Scientist: The target is a DUF2493 domain-containing protein from a Nitrospiraceae bacterium: MMWYLVSGSRDFPDESLVRETIRRVVQSTDTLLHGGARGVDTWCAEEAKQCGATVLHRPARWETYGRSAGMQRNTDMLKEVVEQADPYHVFLFWDGQSRGTAHMLLMVRKRKLPHTLILPE

The starting binder is a nanobody, numbered sequentially along its chain: EVQLQESGGGLVQAGGSLRLSCAASGRTSRIFTVGWFRQAPGKEREFVAEILLFVGSTYYADSVKGRFTISRDNAKNTVYLQMNSLKPEDTAVYYCAAKLFRSISKLYWGQGTQVTVSS

Co-folded model of the target and the binder:
Amino acid sequence: MMWYLVSGSRDFPDESLVRETIRRVVQSTDTLLHGGARGVDTWCAEEAKQCGATVLHRPARWETYGRSAGMQRNTDMLKEVVEQADPYHVFLFWDGQSRGTAHMLLMVRKRKLPHTLILPE
Amino acid sequence: EVQLQESGGGLVQAGGSLRLSCAASGRTSRIFTVGWFRQAPGKEREFVAEILLFVGSTYYADSVKGRFTISRDNAKNTVYLQMNSLKPEDTAVYYCAAKLFRSISKLYWGQGTQVTVSS
Repeated sequence: MMWYLVSGSRDFPDESLVRETIRRVVQSTDTLLHGGARGVDTWCAEEAKQCGATVLHRPARWETYGRSAGMQRNTDMLKEVVEQADPYHVFLFWDGQSRGTAHMLLMVRKRKLPHTLILPE
Repeated sequence: EVQLQESGGGLVQAGGSLRLSCAASGRTSRIFTVGWFRQAPGKEREFVAEILLFVGSTYYADSVKGRFTISRDNAKNTVYLQMNSLKPEDTAVYYCAAKLFRSISKLYWGQGTQVTVSS
């Protein structure tokens, strides 16, 4: 039904905010796509699973892309939801510092994709 | 459904302040976020600020950080945009928009309120 792409800071400080957001939004007929990082990605995946939603994991290919693997994964995930999902939404849980989440934010804003940015407190 | 009604727009001199209100009615318990957007003549509508109603988390466009404050009064189902240190570049029609739980990809828009900042 709905696809959610989640991205967030590994050290995002408010786990309960992330989990409650996903619990309130995600339904069992939905799909959640994440990069498998610790923190936000893991919390979102766990909550989506408990909602009964389909959870898809897209890990970075560090052996292939090295230092740019995180950026390549983000680009690939955006391409996947844009091409395969209707409708979709991007959640960004950002501590204001992490570069990976900032990169995703720049890409979604440049393409004017549907998204919600969530900062801690 | 959810309905949004903006108020508080008007004419103000540069350096001045103005407070916009966005009153929500209808099924307001379904509101996930309320945001403010603005559109100057001949330009695309741009994001200004957003608040998550259930926790109070906020974020702002870089162009308004430190000058604008978004806040909520859940008892009145109203979201405010306090605009300080206004500049002529802030002149635009300001719109509030809501995202609802379970329908998050659709925005519910108000009618807009004109803000004009004279030099």

Colleague: All structures and binding effects here are computed predictions, with no experimental measurements behind them.

Scientist: Tighter or looser binding after the binder replacements p.Tyr59Gln and p.Lys99Val?

Colleague: Looser, by prediction. Tyr59 in CDR2 rests against target Leu117, while Lys99 in CDR3 hydrogen-bonds to target Thr116 and the backbone of His115. Glutamine lacks the ring and valine cannot make those side-chain bonds, but the variant has no reliable placement, so its contacts are unknown. The starting design stays.

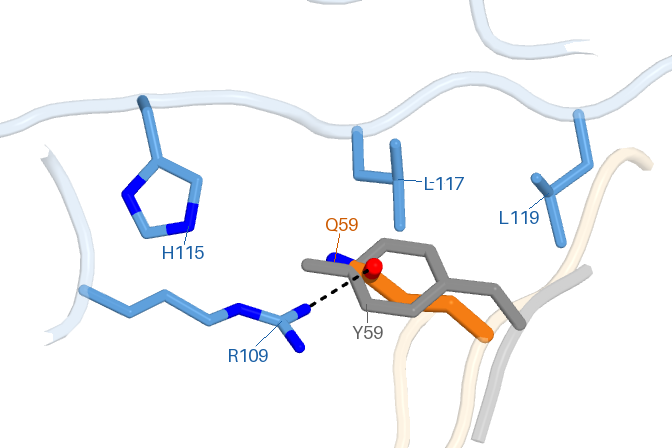
Binder p.Tyr59Gln near target Arg109, Leu117 and Leu119, with the old side chain gray, the new one orange and target residues blue. Dashes in these pictures mark polar contacts in a single prediction; the text goes by what most predictions agree on, which may be fewer bonds.

Scientist: In what direction, if any, would p.Leu53Trp, p.Phe101Thr and p.Ser105Asn move binding?

Colleague: Sharply upward, the prediction says. Position 53 in CDR2 has no lasting target contact either way. In CDR3, Thr101 only brushes target Arg24 and Val25, where phenylalanine packed, and Asn105 lies against target Met2 as serine did. Binder Phe32 gains target Val25, while binder Ser57 loses a hydrogen bond. These contacts don't explain so large a gain, but all three replacements carry forward.

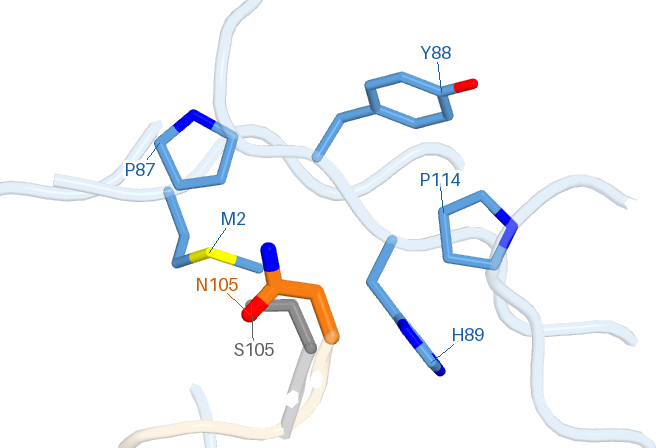
Binder p.Ser105Asn with target Met2, Pro87, Tyr88, His89 and Pro114.

Scientist: Is the variant with p.Leu52Phe and p.Ile104Thr a weaker or stronger partner?

Colleague: Much weaker, it is predicted, with no dependable bound arrangement. In the best design so far, Leu52 in CDR2 meets target Ile118, and Ile104 in CDR3 sits against target Tyr4, His89 and Phe91. Threonine may be too small and polar for that aromatic patch, or phenylalanine too bulky at 52. Neither is kept.

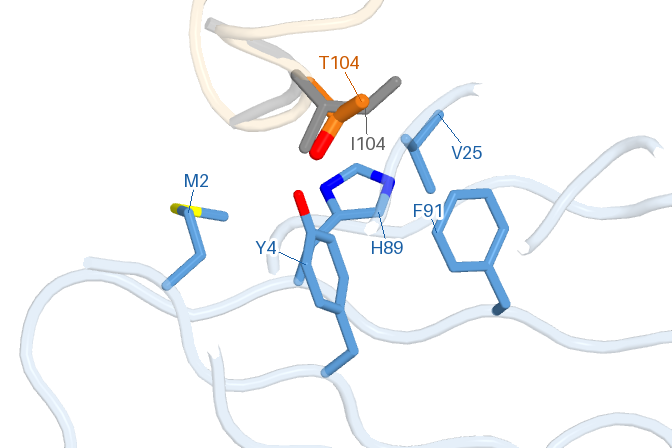
Binder p.Ile104Thr laid onto the earlier design's pose, with target Tyr4, Val25, His89 and Phe91.

Scientist: I need a binder at least as good as the best design so far. Does p.Gly56Ser clear that bar?

Colleague: Yes, and it surpasses it in predicted binding. Gly56 in CDR2 makes no stable contact, whereas serine lies against target Glu121. Binder Ser57 regains its hydrogen bond to the backbone of target Leu119, and binder Asn105 bonds to target His89 and the Tyr88 backbone. Some contacts go, including the salt bridge from framework Glu44 to target Lys112. Serine may steady the loop, being less flexible than glycine, and it is retained.

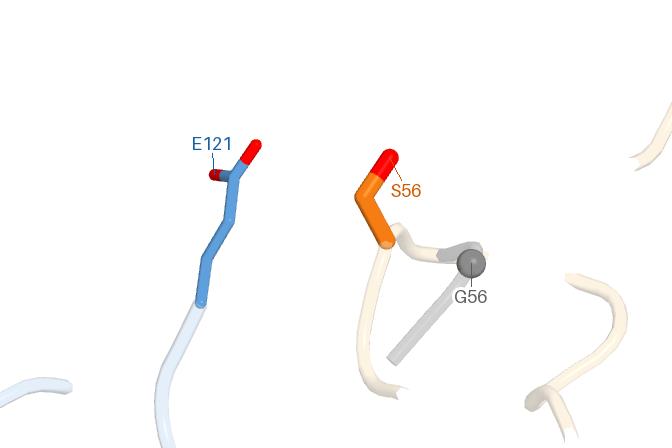
Binder p.Gly56Ser with target Glu121.

Scientist: Following p.Phe32Leu, p.Glu50Tyr and p.Leu52Gly, how does the binder compare with the best design so far?

Colleague: It is expected to bind far worse, and no trustworthy pose emerges. Phe32 in CDR1 covers target Thr21, Val25 and Phe91. In CDR2, Glu50 grazes target Thr116 and Leu52 contacts target Ile118. Shrinking two hydrophobic side chains plausibly leaves gaps, though the added tyrosine could contribute too. All three are dropped.

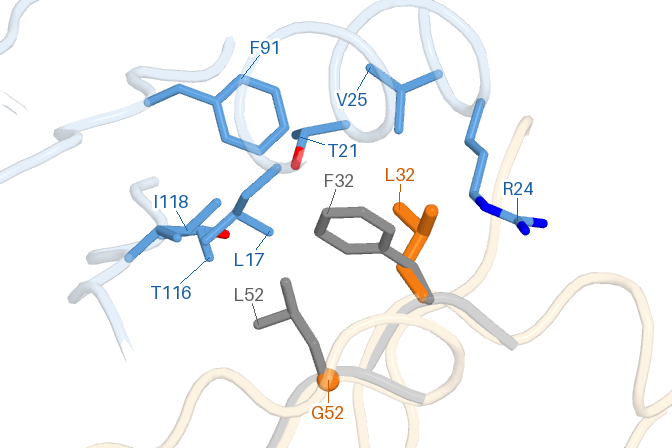
Binder p.Phe32Leu and p.Leu52Gly laid onto the earlier design's pose, with target Thr21, Val25, Phe91 and Ile118.

Scientist: Tighter or looser after p.Phe32His, p.Thr58Met and p.Lys99Arg?

Colleague: Much looser in the prediction, again without a credible placement. Histidine puts a more polar ring where Phe32 meets a largely hydrophobic surface. Arginine keeps the charge of Lys99 but may not reproduce its bonds to target His115 and Thr116. Thr58 in CDR2 has only slight contact with target Leu119. The causes can't be separated, and none is kept.

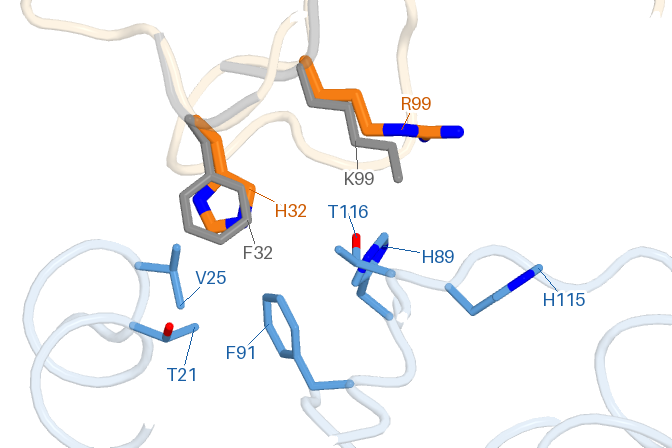
Binder p.Phe32His and p.Lys99Arg laid onto the earlier design's pose, with target Val25, Phe91, His115 and Thr116.

Scientist: Which way, if at all, would p.Ile104Leu move binding?

Colleague: Upward, as modelled. By this round, Ile104 packs only against target His89, while leucine reaches Val25 and Phe91 as well. The two side chains are the same size, so leucine's branching farther from the backbone probably suits the patch. Binder Tyr59 also gains target Leu119, and binder Arg102 hydrogen-bonds to target Gln27 and the Val25 backbone. Leu104 carries forward.

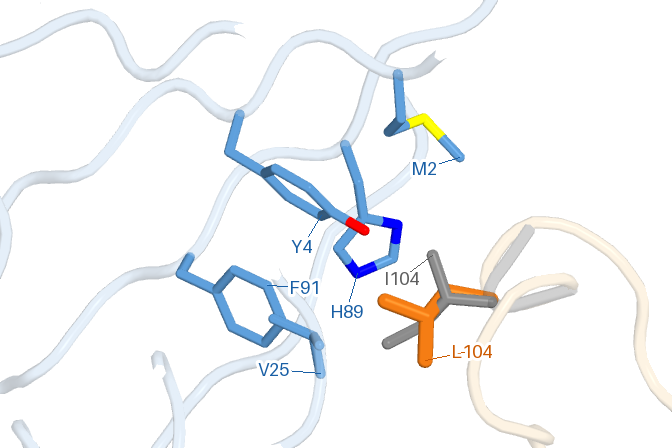
Binder p.Ile104Leu with target Val25, His89 and Phe91.

Scientist: Do p.Leu52Phe and p.Thr58Gly make a weaker or stronger partner?

Colleague: A far weaker one, it appears from the prediction. Phe52 touches target Thr116 in addition to Ile118, and Gly58 skims target Leu119 as threonine did. However, binder Arg102 loses its bond to the target Val25 backbone and a salt bridge to target Asp30. The larger ring might shift the binder, or glycine might loosen CDR2. Both are discarded.

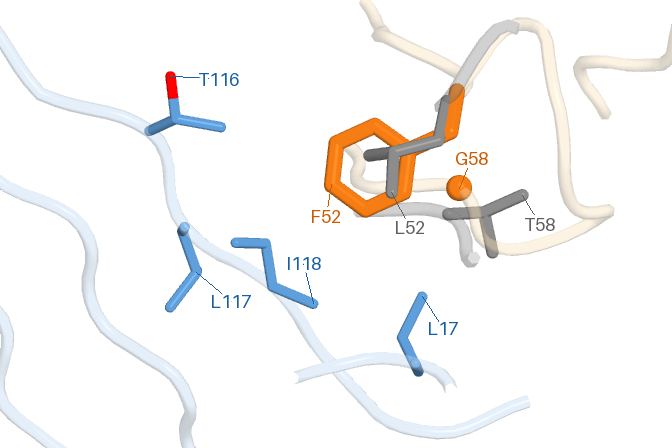
Binder p.Leu52Phe and p.Thr58Gly with target Leu17, Thr116, Leu117 and Ile118.

Scientist: Does a variant with p.Val55Ala and p.Thr101Ile at least equal the best design so far?

Colleague: Yes, it is predicted to beat it. Val55 in CDR2 brushes target Leu17 and Glu121, and alanine only Leu17. Ile101 lightly touches target Val25 as well as Arg24, which threonine already grazed. Binder Phe54 gains packing against target Thr21, and binder Ser56 against target Glu121. Trimming position 55 may let its neighbours settle closer, though either replacement could be responsible. Both are kept.

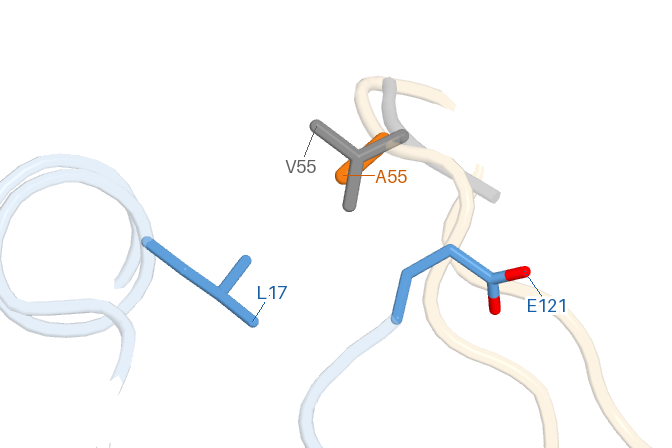
Binder p.Val55Ala with target Leu17 and Glu121.

Scientist: How does the binder compare after p.Thr58Ile and p.Lys99Ser?

Colleague: Its computed binding is far worse. Ile58, like threonine, hardly meets target Leu119. Ser99 loses lysine's hydrogen bonds to target His115 and Thr116 and finds no lasting contact, presumably because it is too short. That looks the likelier cause, and neither replacement stays.

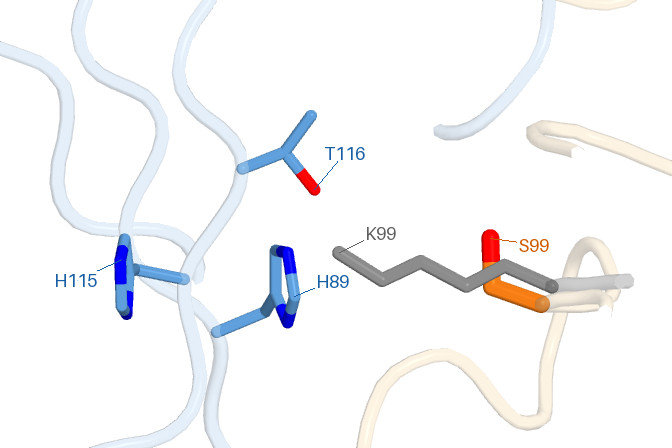
Binder p.Lys99Ser with target His89, His115 and Thr116.

Scientist: Tighter or looser with p.Lys99Leu alone?

Colleague: Much looser, by prediction, and this round isolates position 99. Leucine just grazes target His89 and Thr116, with no amine to make lysine's hydrogen bonds. Binder Asn105 also loses its bonds to target Tyr88 and His89, although binder Leu104 gains contacts. Lysine seems to help position the whole of CDR3, and it remains.

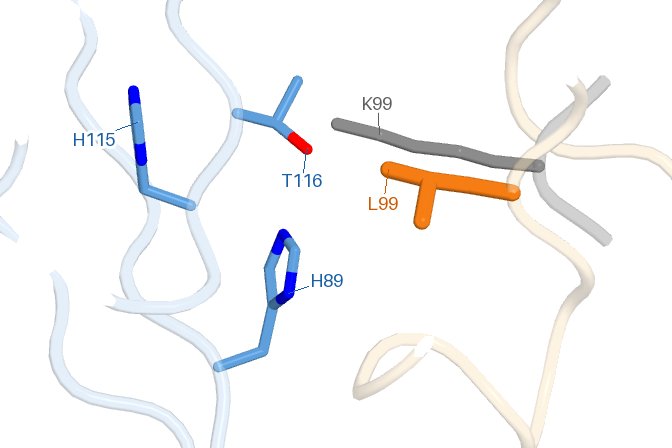
Binder p.Lys99Leu with target His89, His115 and Thr116.

Scientist: In what direction would p.Ser57Tyr take binding?

Colleague: Steeply downward, as computed. Ser57 in CDR2 hydrogen-bonds to the backbone of target Leu119. Tyrosine instead bonds to target Asp14 and spreads over Leu17, Ile118, Leu119 and Pro120, while binder Ser56 loses target Glu121. The extra surface apparently cannot repay the lost backbone bond and neighbouring contact, so serine stays.

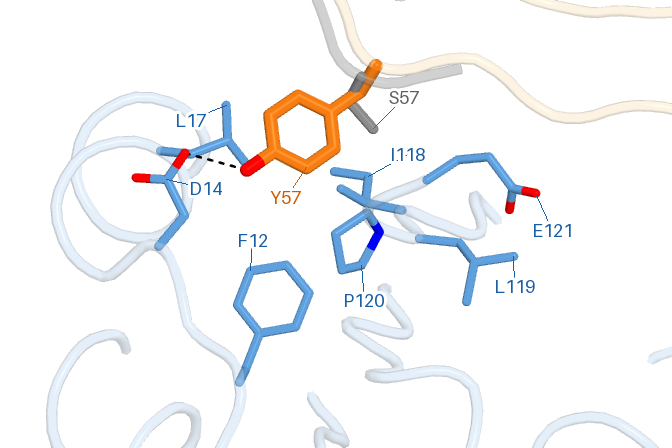
Binder p.Ser57Tyr with target Asp14, Leu17, Ile118, Leu119 and Pro120.

Scientist: Is the p.Ser56Asp variant a weaker or stronger partner?

Colleague: Apparently neither, in the prediction. Aspartate lies against target Glu121 just as serine does. Two acidic groups might be expected to repel, but no clear penalty shows, perhaps because solvent screens them. Ser56 is retained.

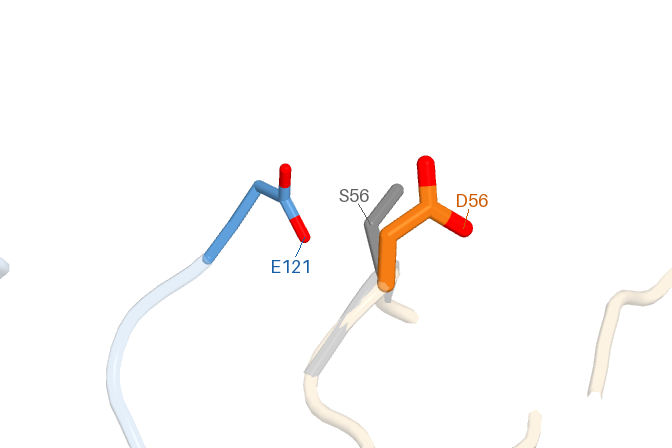
Binder p.Ser56Asp with target Glu121.

Scientist: With p.Tyr59Trp, p.Ile101Phe and p.Asn105Gln, does the binder at least match the best design so far?

Colleague: No, its predicted binding falls far short. Trp59 keeps target Leu117 and Leu119 but loses tyrosine's hydrogen bond to target Arg109. Phe101 presses on target Val25, which isoleucine only brushes. Gln105 gives up asparagine's bonds to target Tyr88 and His89 and its contact with Pro114, lying against Met2 and Pro87 instead. The lost polar contacts may outweigh the added packing, and all three are set aside.

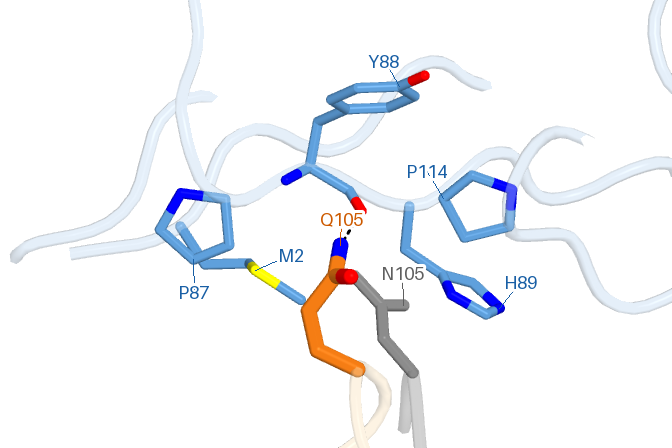
Binder p.Asn105Gln with target Met2, Pro87, Tyr88, His89 and Pro114.

Scientist: Following p.Leu52Val and p.Leu104Ile, how does it compare?

Colleague: It is modelled to bind worse. The shorter Val52 scarcely reaches target Ile118, and Ile104 keeps target His89 and Phe91 but loses Val25. That agrees with the earlier gain from leucine at 104, though the share due to position 52 is unknown. Both leucines stay.

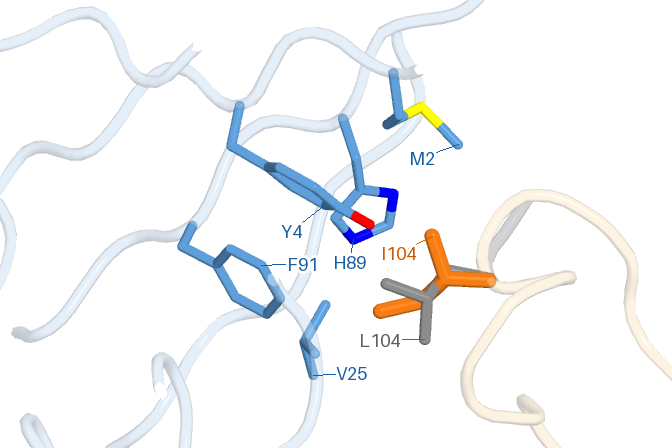
Binder p.Leu104Ile with target Val25, His89 and Phe91.

Scientist: Tighter or looser after p.Ser56Asn, p.Lys99Ser and p.Arg102Thr?

Colleague: Far looser, the prediction says. Asn56 adds a hydrogen bond to target Glu121, but Ser99 again loses target His115 and Thr116. In CDR3, Thr102 gives up arginine's faint contact with target Gln27. Losing lysine is the probable main cause, and none of these is adopted.

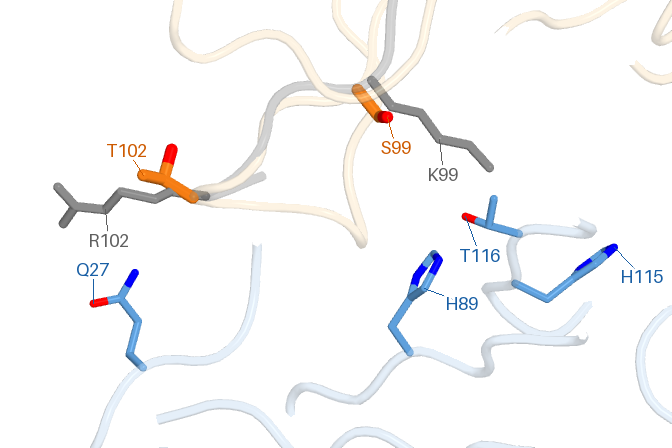
Binder p.Arg102Thr and p.Lys99Ser with target Gln27, His89, His115 and Thr116.

Scientist: Which design comes out best overall?

Colleague: The one from round nine, carrying p.Leu53Trp, p.Val55Ala, p.Gly56Ser, p.Phe101Ile, p.Ile104Leu and p.Ser105Asn. It is predicted to bind far better than the start, with a confidently modelled interface: EVQLQESGGGLVQAGGSLRLSCAASGRTSRIFTVGWFRQAPGKEREFVAEILWFASSTYYADSVKGRFTISRDNAKNTVYLQMNSLKPEDTAVYYCAAKLIRSLNKLYWGQGTQVTVSS

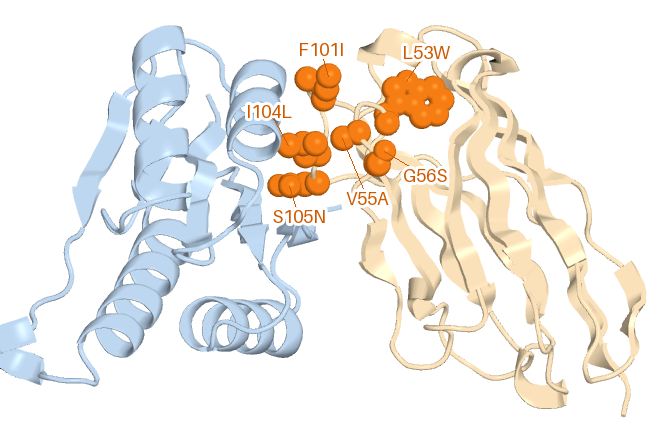
The whole final complex, with the target pale blue, the binder pale orange and side chains that differ from the start as orange spheres.

Scientist: So what does this target want from a binder?

Colleague: The predictions favor well-fitted hydrophobic packing alongside precise hydrogen bonds. Binder Phe32 and Leu104 share target Val25 and Phe91, binder Leu52 meets target Ile118, and binder Phe54, never varied, lies along the helix at target Glu20, Thr21 and Arg24.

For the polar contacts, they favor a long lysine at binder position 99 for target His115 and Thr116, a small serine at 57 for the target Leu119 backbone, and serine or aspartate over glycine at 56. Tyrosine at 59 and asparagine at 105 also appear to suit target Arg109 and Tyr88/His89 respectively, though the evidence for these, as for positions 32 and 52, comes from combined replacements.

Avoid removing binder Lys99, putting a bulky ring at 57, or using isoleucine at 104, and be wary of resizing Leu52. Touching more of this target does not by itself improve predicted binding, especially when it costs a hydrogen bond to the target's backbone.